User: A binder that pairs with exposed strand edges has to satisfy backbone hydrogen bonds while fitting its side chains among both greasy and charged neighbours. How does that work for the DUF3979 domain-containing protein from Bacillaceae and this 92-residue minibinder?

Target: MICFLENTFQIKLEKNEKGDFPIIVTDDGIFSEINLKDKPSTYVKFIINEYDELTIDWYVENENRFSVKSLQVHQMILINDHEENSIQFVLERWQSRMFKIQWKPKLHIEFGLYYEVCDDCD

Starting binder: GALALDVEQTKNSLIFPFEDEPPSKSASKPEEEEEEDGLTFYATVTKSVLKEIKKKLKNAILEVDEENPNIVYLYLDFNGDPIEFKFYLEED

A model of the two together, with the target as the first chain:
Amino acid sequence: MICFLENTFQIKLEKNEKGDFPIIVTDDGIFSEINLKDKPSTYVKFIINEYDELTIDWYVENENRFSVKSLQVHQMILINDHEENSIQFVLERWQSRMFKIQWKPKLHIEFGLYYEVCDDCD
Amino acid sequence: GALALDVEQTKNSLIFPFEDEPPSKSASKPEEEEEEDGLTFYATVTKSVLKEIKKKLKNAILEVDEENPNIVYLYLDFNGDPIEFKFYLEED
Repeated sequence: MICFLENTFQIKLEKNEKGDFPIIVTDDGIFSEINLKDKPSTYVKFIINEYDELTIDWYVENENRFSVKSLQVHQMILINDHEENSIQFVLERWQSRMFKIQWKPKLHIEFGLYYEVCDDCD
Repeated sequence: GALALDVEQTKNSLIFPFEDEPPSKSASKPEEEEEEDGLTFYATVTKSVLKEIKKKLKNAILEVDEENPNIVYLYLDFNGDPIEFKFYLEED
């Protein structure tokens, strides 16, 4: 998972003292928090631990304005093309649900359906 | 424009487009750190922003915390899944 992020975005991700990978998402891209000297006024932070648990925090002026915590992730999907840059986290408990962090075309967070139930399978 | 928490409800998604907000003061941080069963979103908003969010969420129910009037819960049934927001109110 971490190696895939590093290869896709050409960045190096380092663990903090707890063994977690704190990752910063801005309008300009994705960065390791450990290597980011100056954070912008608005950014998203997500943390993946060794148990595939996810925390997502949104910061404005270094204040946490939005948070969701302790999500067991089943799958991570990266989108990196000319129309969209985003990461989708498929949740373990609700496998039809995902969190998406998008930074291109605009920084936002989405919670929604990852896999549509086949409504026409009847 | 001002940075404010916004939410759009589609058939399949809740989307949170964030914009810059002029700060009136330092905002209170969401302090609720530990997990609960179910899915809870934590956010810091003004009363006016909360009113706009309530308008955009169908059939959402607001409950003010009995001990702290600056804490408001919003409950929503999203496609059969109970979703909770814990809002910390800030001053404009």

Reply: All structures and binding changes here are computed predictions, not laboratory measurements. Initially, binder strand 2 pairs with target I109 and F111, and strand 3 with target R65 and S67. Each trial edits the template, meaning the best binder so far.

User: What does E35N+F41E do?

Reply: It ranks worse, with no reliable placement. In the template, loop residue E35 meets target S70, while F41 on strand 3 sits among target F66, V68, F99 and F111. A carboxylate probably suits that hydrophobic patch poorly.

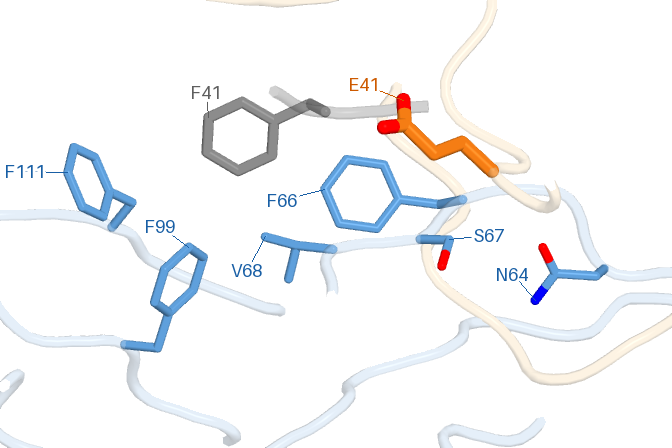
F41E overlaid on the earlier pose near target F66, V68, F99 and F111, with the old side chain gray, the new one orange and target residues blue. Each close-up shows one of several predicted models, with close polar atoms joined by dashes; only those that persist from model to model count as bonds in the text.

User: And E32Y+F41S?

Reply: Computed binding goes down, and the pose is uncertain. Binder loop residue E32 only grazes target K69, so the likelier cause is serine's inability to cover the patch beneath F41.

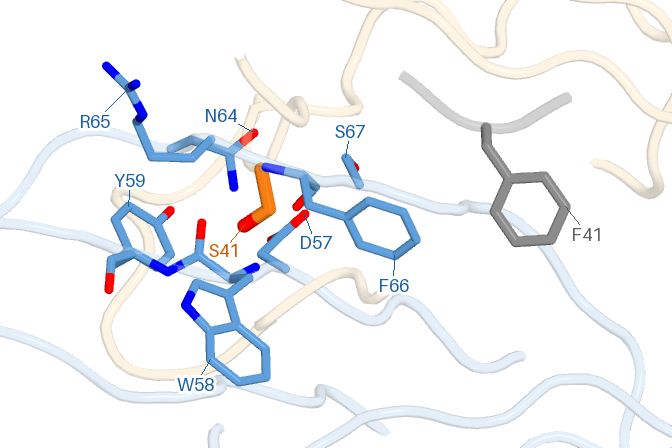
F41S overlaid on the earlier pose, with target W58, R65 and F66.

User: How about P30N+T44D?

Reply: This is expected to hurt, and no dependable complex emerges. The template's loop residue P30 rests against target N64, and T44 on strand 3 pairs with the backbone of target R65. Losing proline's rigidity or threonine's strand preference could be responsible.

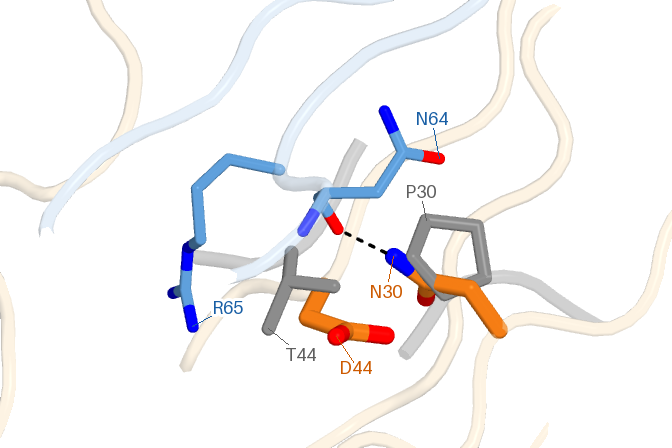
T44D and P30N with target N64 and R65.

User: What happens with L14R+F18M?

Reply: It ranks worse and cannot be placed with confidence. Binder L14 on strand 2 pairs with target F111, and loop residue F18 contacts target W58. The new charge or the missing ring might disturb this region.

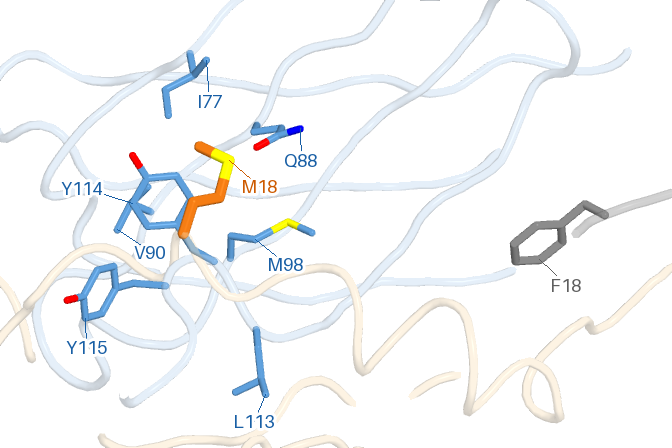
F18M overlaid on the earlier pose, with target M98, L113 and Y115.

User: And P17T+P23I?

Reply: The modelled interface improves greatly, and both edits enter the template. On strand 2, T17 lies against target H108, which proline only brushed, while loop residue I23 has less contact with target E61 than P23 did. Binder F18 also gains target V60 and R65. Removing prolines may let the strand and loop settle, though neither edit is isolated.

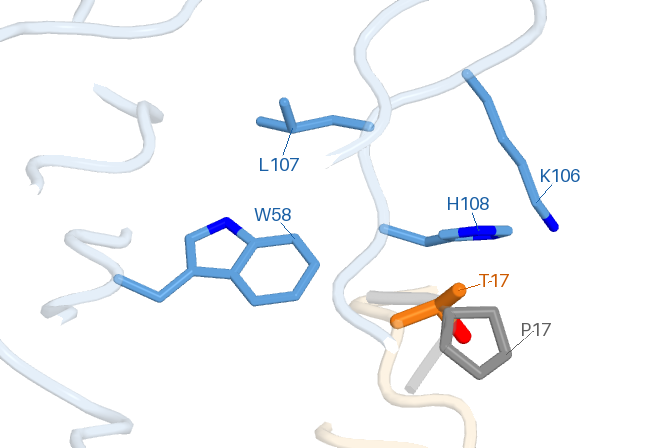
P17T with target W58, K106 and H108.

User: What about N12D+K29Y?

Reply: Computed binding goes up, so both loop edits are kept. D12 retains the backbone bond to target L113 and adds contact with target Y115. Where K29 hardly reached target N64, Y29 lies along target N64 through S67 and hydrogen-bonds to the N64 and R65 backbone. Tyrosine's broad ring and polar tip plausibly suit this strand edge.

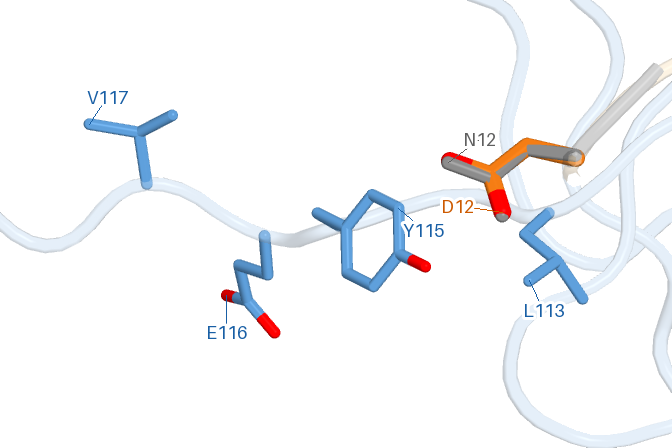
N12D with target L113, Y115 and E116.

User: How does S13A+Y42N fare?

Reply: The modelled interface deteriorates. On strand 2, alanine lacks the hydroxyl that bonded to target E110. On strand 3, N42 keeps its backbone bond to target S67 but loses tyrosine's packing there. Binder Y29 also loses contact with target R65 and S67, so several losses may contribute.

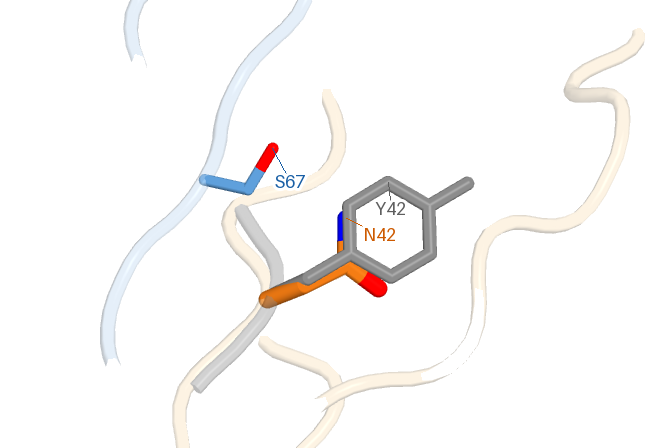
Y42N with target S67.

User: And F16Y+D37Q?

Reply: It ranks far worse, without a trustworthy pose. The template's F16 on strand 2 nestles against target F66 and I109, whereas loop residue D37 only skims target R93. Burying a hydroxyl among hydrophobic groups is the likelier problem.

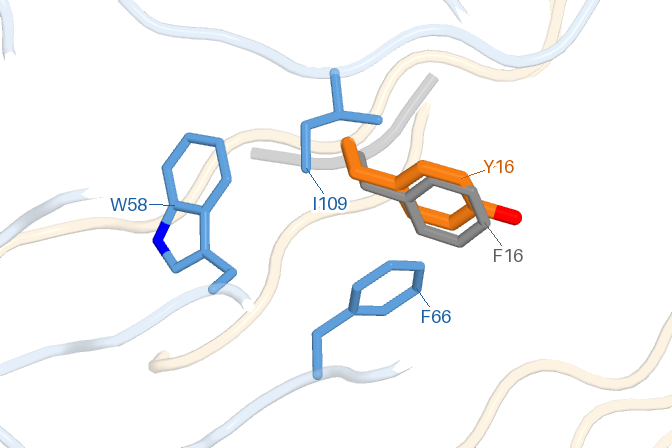
F16Y with target W58, F66 and I109.

User: What does I15L+S26Q do?

Reply: Computed binding falls sharply. L15 on strand 2 still meets target H108 and E110. Loop residue Q26 stays against target E63, trading a hydrogen bond to target N64 for one to E63. These modest changes don't explain so large a drop.

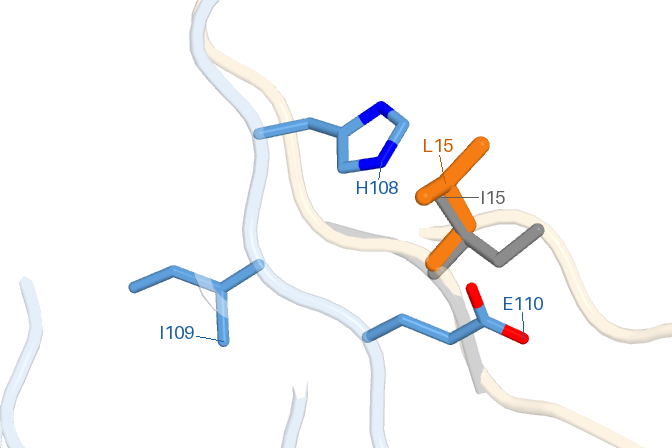
I15L with target H108, I109 and E110.

User: And S24E+E32P?

Reply: These loop edits are expected to hurt badly. E24 loses serine's backbone bond to target R65. P32 gains contact with target K69, but binder Y29 loses its bonds to target N64 and R65, suggesting an unfavorable rearrangement of the loop.

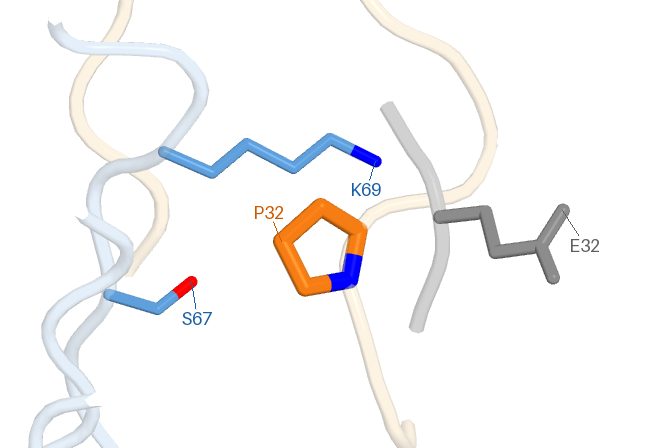
E32P with target S67 and K69, the old binder overlaid on the new pose.

User: What about L5V+E21R?

Reply: It ranks far worse. Both loop positions let go: the shorter V5 no longer reaches target F66, and R21 loses glutamate's salt bridge to target K39. Removing a like charge near target E61 apparently does not compensate.

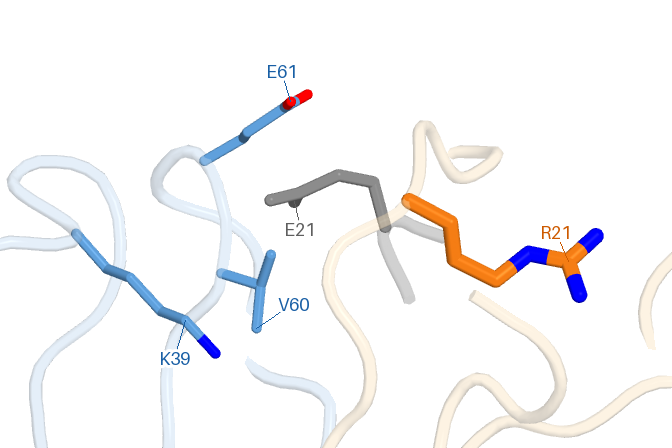
E21R with target K39, V60 and E61.

User: And S13A+Y29K?

Reply: Computed binding goes down. A13 still touches target E110 but lacks the hydrogen bond, and K29 keeps none of tyrosine's contacts along target N64 through S67. Binder P30 also loses a backbone bond to target K69. Either edit could account for the decline.

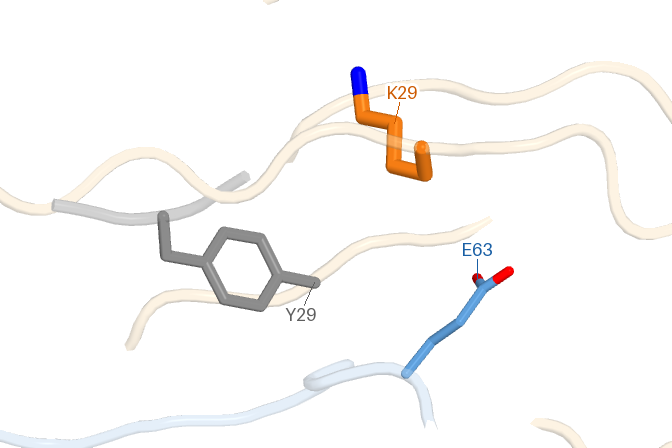
Y29K with target E63, the old binder overlaid on the new pose.

User: How does F16W+D37Y do?

Reply: The modelled interface deteriorates markedly. W16 keeps its backbone bond and its contact with target F66, but leans on target F111 instead of I109. Y37 finds no lasting partner. The larger ring may fit poorly in phenylalanine's space.

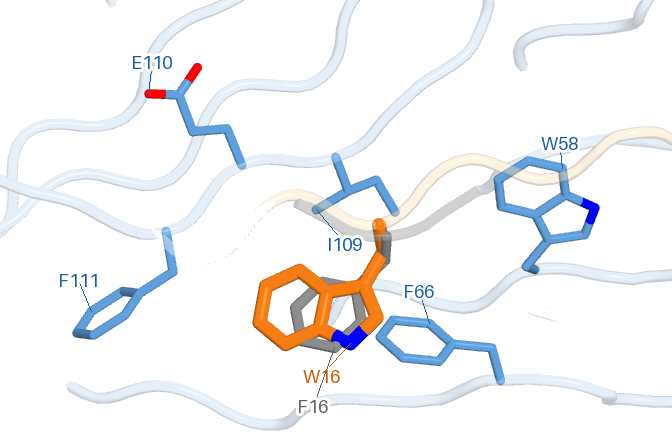
F16W with target F66, I109 and F111.

User: And F18G+S28E?

Reply: This pair is expected to help and joins the template. G18 gives up most of the ring's contact with target W58, V60, R65 and F66, while loop position 28 stays unengaged. Binder A4 and E19 gain backbone bonds to target R65, and D20 bonds to target T42, although binder Y29, P30 and T44 each lose an interaction. Glycine's flexibility may let the loop find a better path.

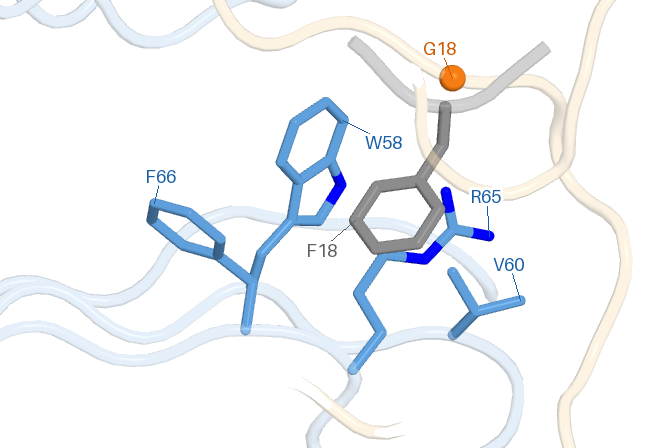
F18G with target W58, V60, R65 and F66.

User: What does A43D+F78I do?

Reply: It ranks far worse, leaving the binding mode unresolved. In the template, A43 on strand 3 touches target F66, and F78 on strand 5 touches target F111. A charge beside one ring and reduced cover over the other could both be costly.

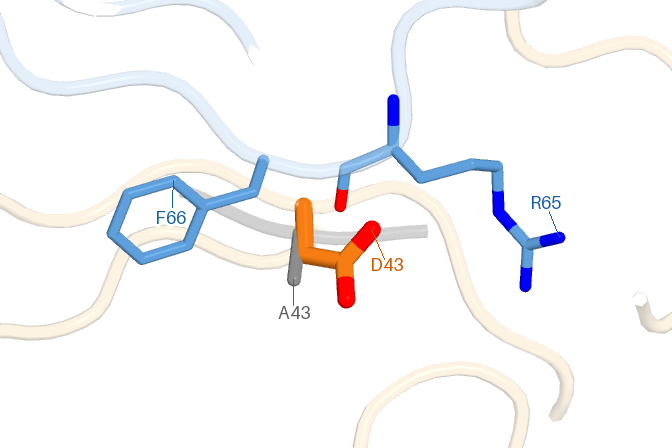
A43D with target R65 and F66.

User: And F16I+Y29S?

Reply: Computed binding drops steeply. I16 keeps its backbone bond and still meets target F66, but loses side-chain contact with target I109. S29 loses tyrosine's hold on target N64, R65 and S67. Both replacements may be too small.

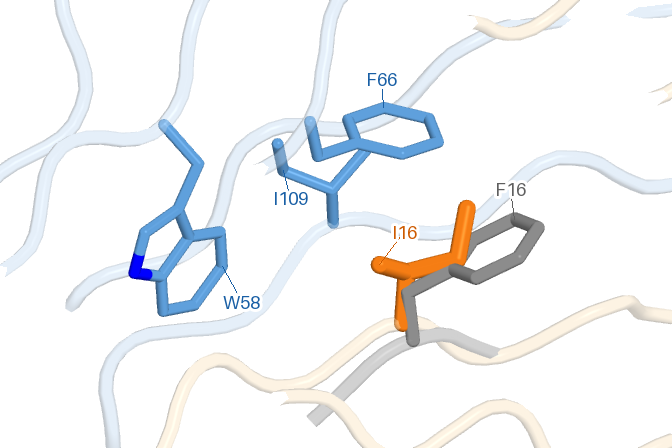
F16I with target W58, F66 and I109.

User: How about L14K+Y42S?

Reply: It is expected to hurt severely, and no credible pose results. The template's L14 and Y42 pair with target F111 and S67 through their backbones. The replacements could in principle do likewise, so lost packing or less stable strands may be the cause.

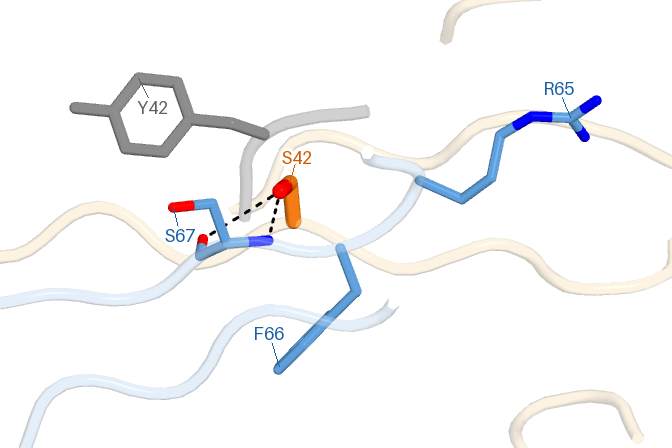
Y42S with target R65, F66 and S67.

User: And D12L+E33S?

Reply: It ranks far worse, and the binder shifts. L12 loses the backbone bond to target L113, and loop residue S33 loses a glancing contact with target K69. Binder L14 also unpairs from target F111, suggesting that a small polar residue at position 12 helps align strand 2.

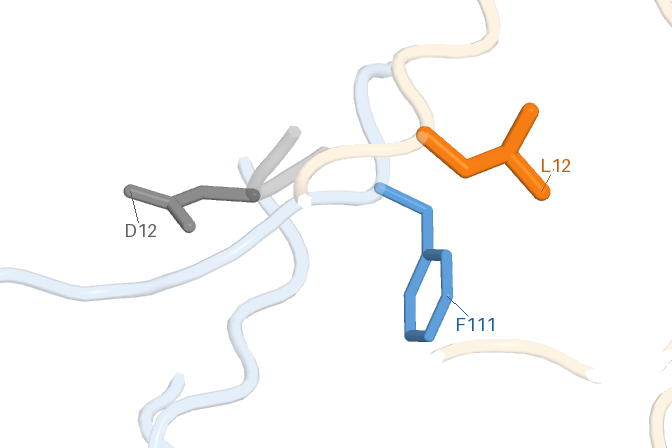
D12L with target F111, the old binder overlaid on the new pose.

User: Which design is best overall?

Reply: The template carrying N12D+P17T+F18G+P23I+S28E+K29Y ranks far better than the start and has a confidently predicted interface.

Final binder: GALALDVEQTKDSLIFTGEDEPISKSAEYPEEEEEEDGLTFYATVTKSVLKEIKKKLKNAILEVDEENPNIVYLYLDFNGDPIEFKFYLEED

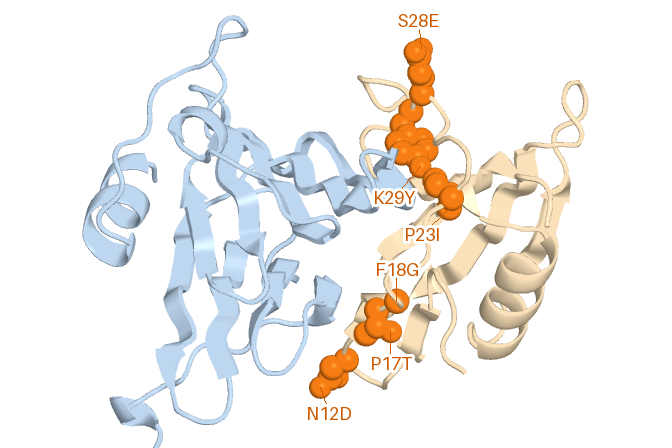
The final complex, with the target pale blue, the binder pale orange and side chains that differ from the start as orange spheres.

User: What does this target want from a binder?

Reply: The predictions favor backbone pairing along both target edges: binder D12, L14 and F16 with target L113, F111 and I109, and binder Y42 and T44 with target S67 and R65. They also favor hydrophobic cover over target F66, V68, F99, I109 and F111, supplied by binder L5, F16, L39, F41, A43, F78 and I83.

Because the edits come in pairs, individual preferences are inferences. On the binder, they point to phenylalanine at 16 and 41, tyrosine at 29 and 42, small polar residues at 12, 13 and 17, and flexibility at 18. They argue against putting charge into the hydrophobic patch, altering the ring at 16, or disrupting the loop's hydrogen bonds to target N64 and R65.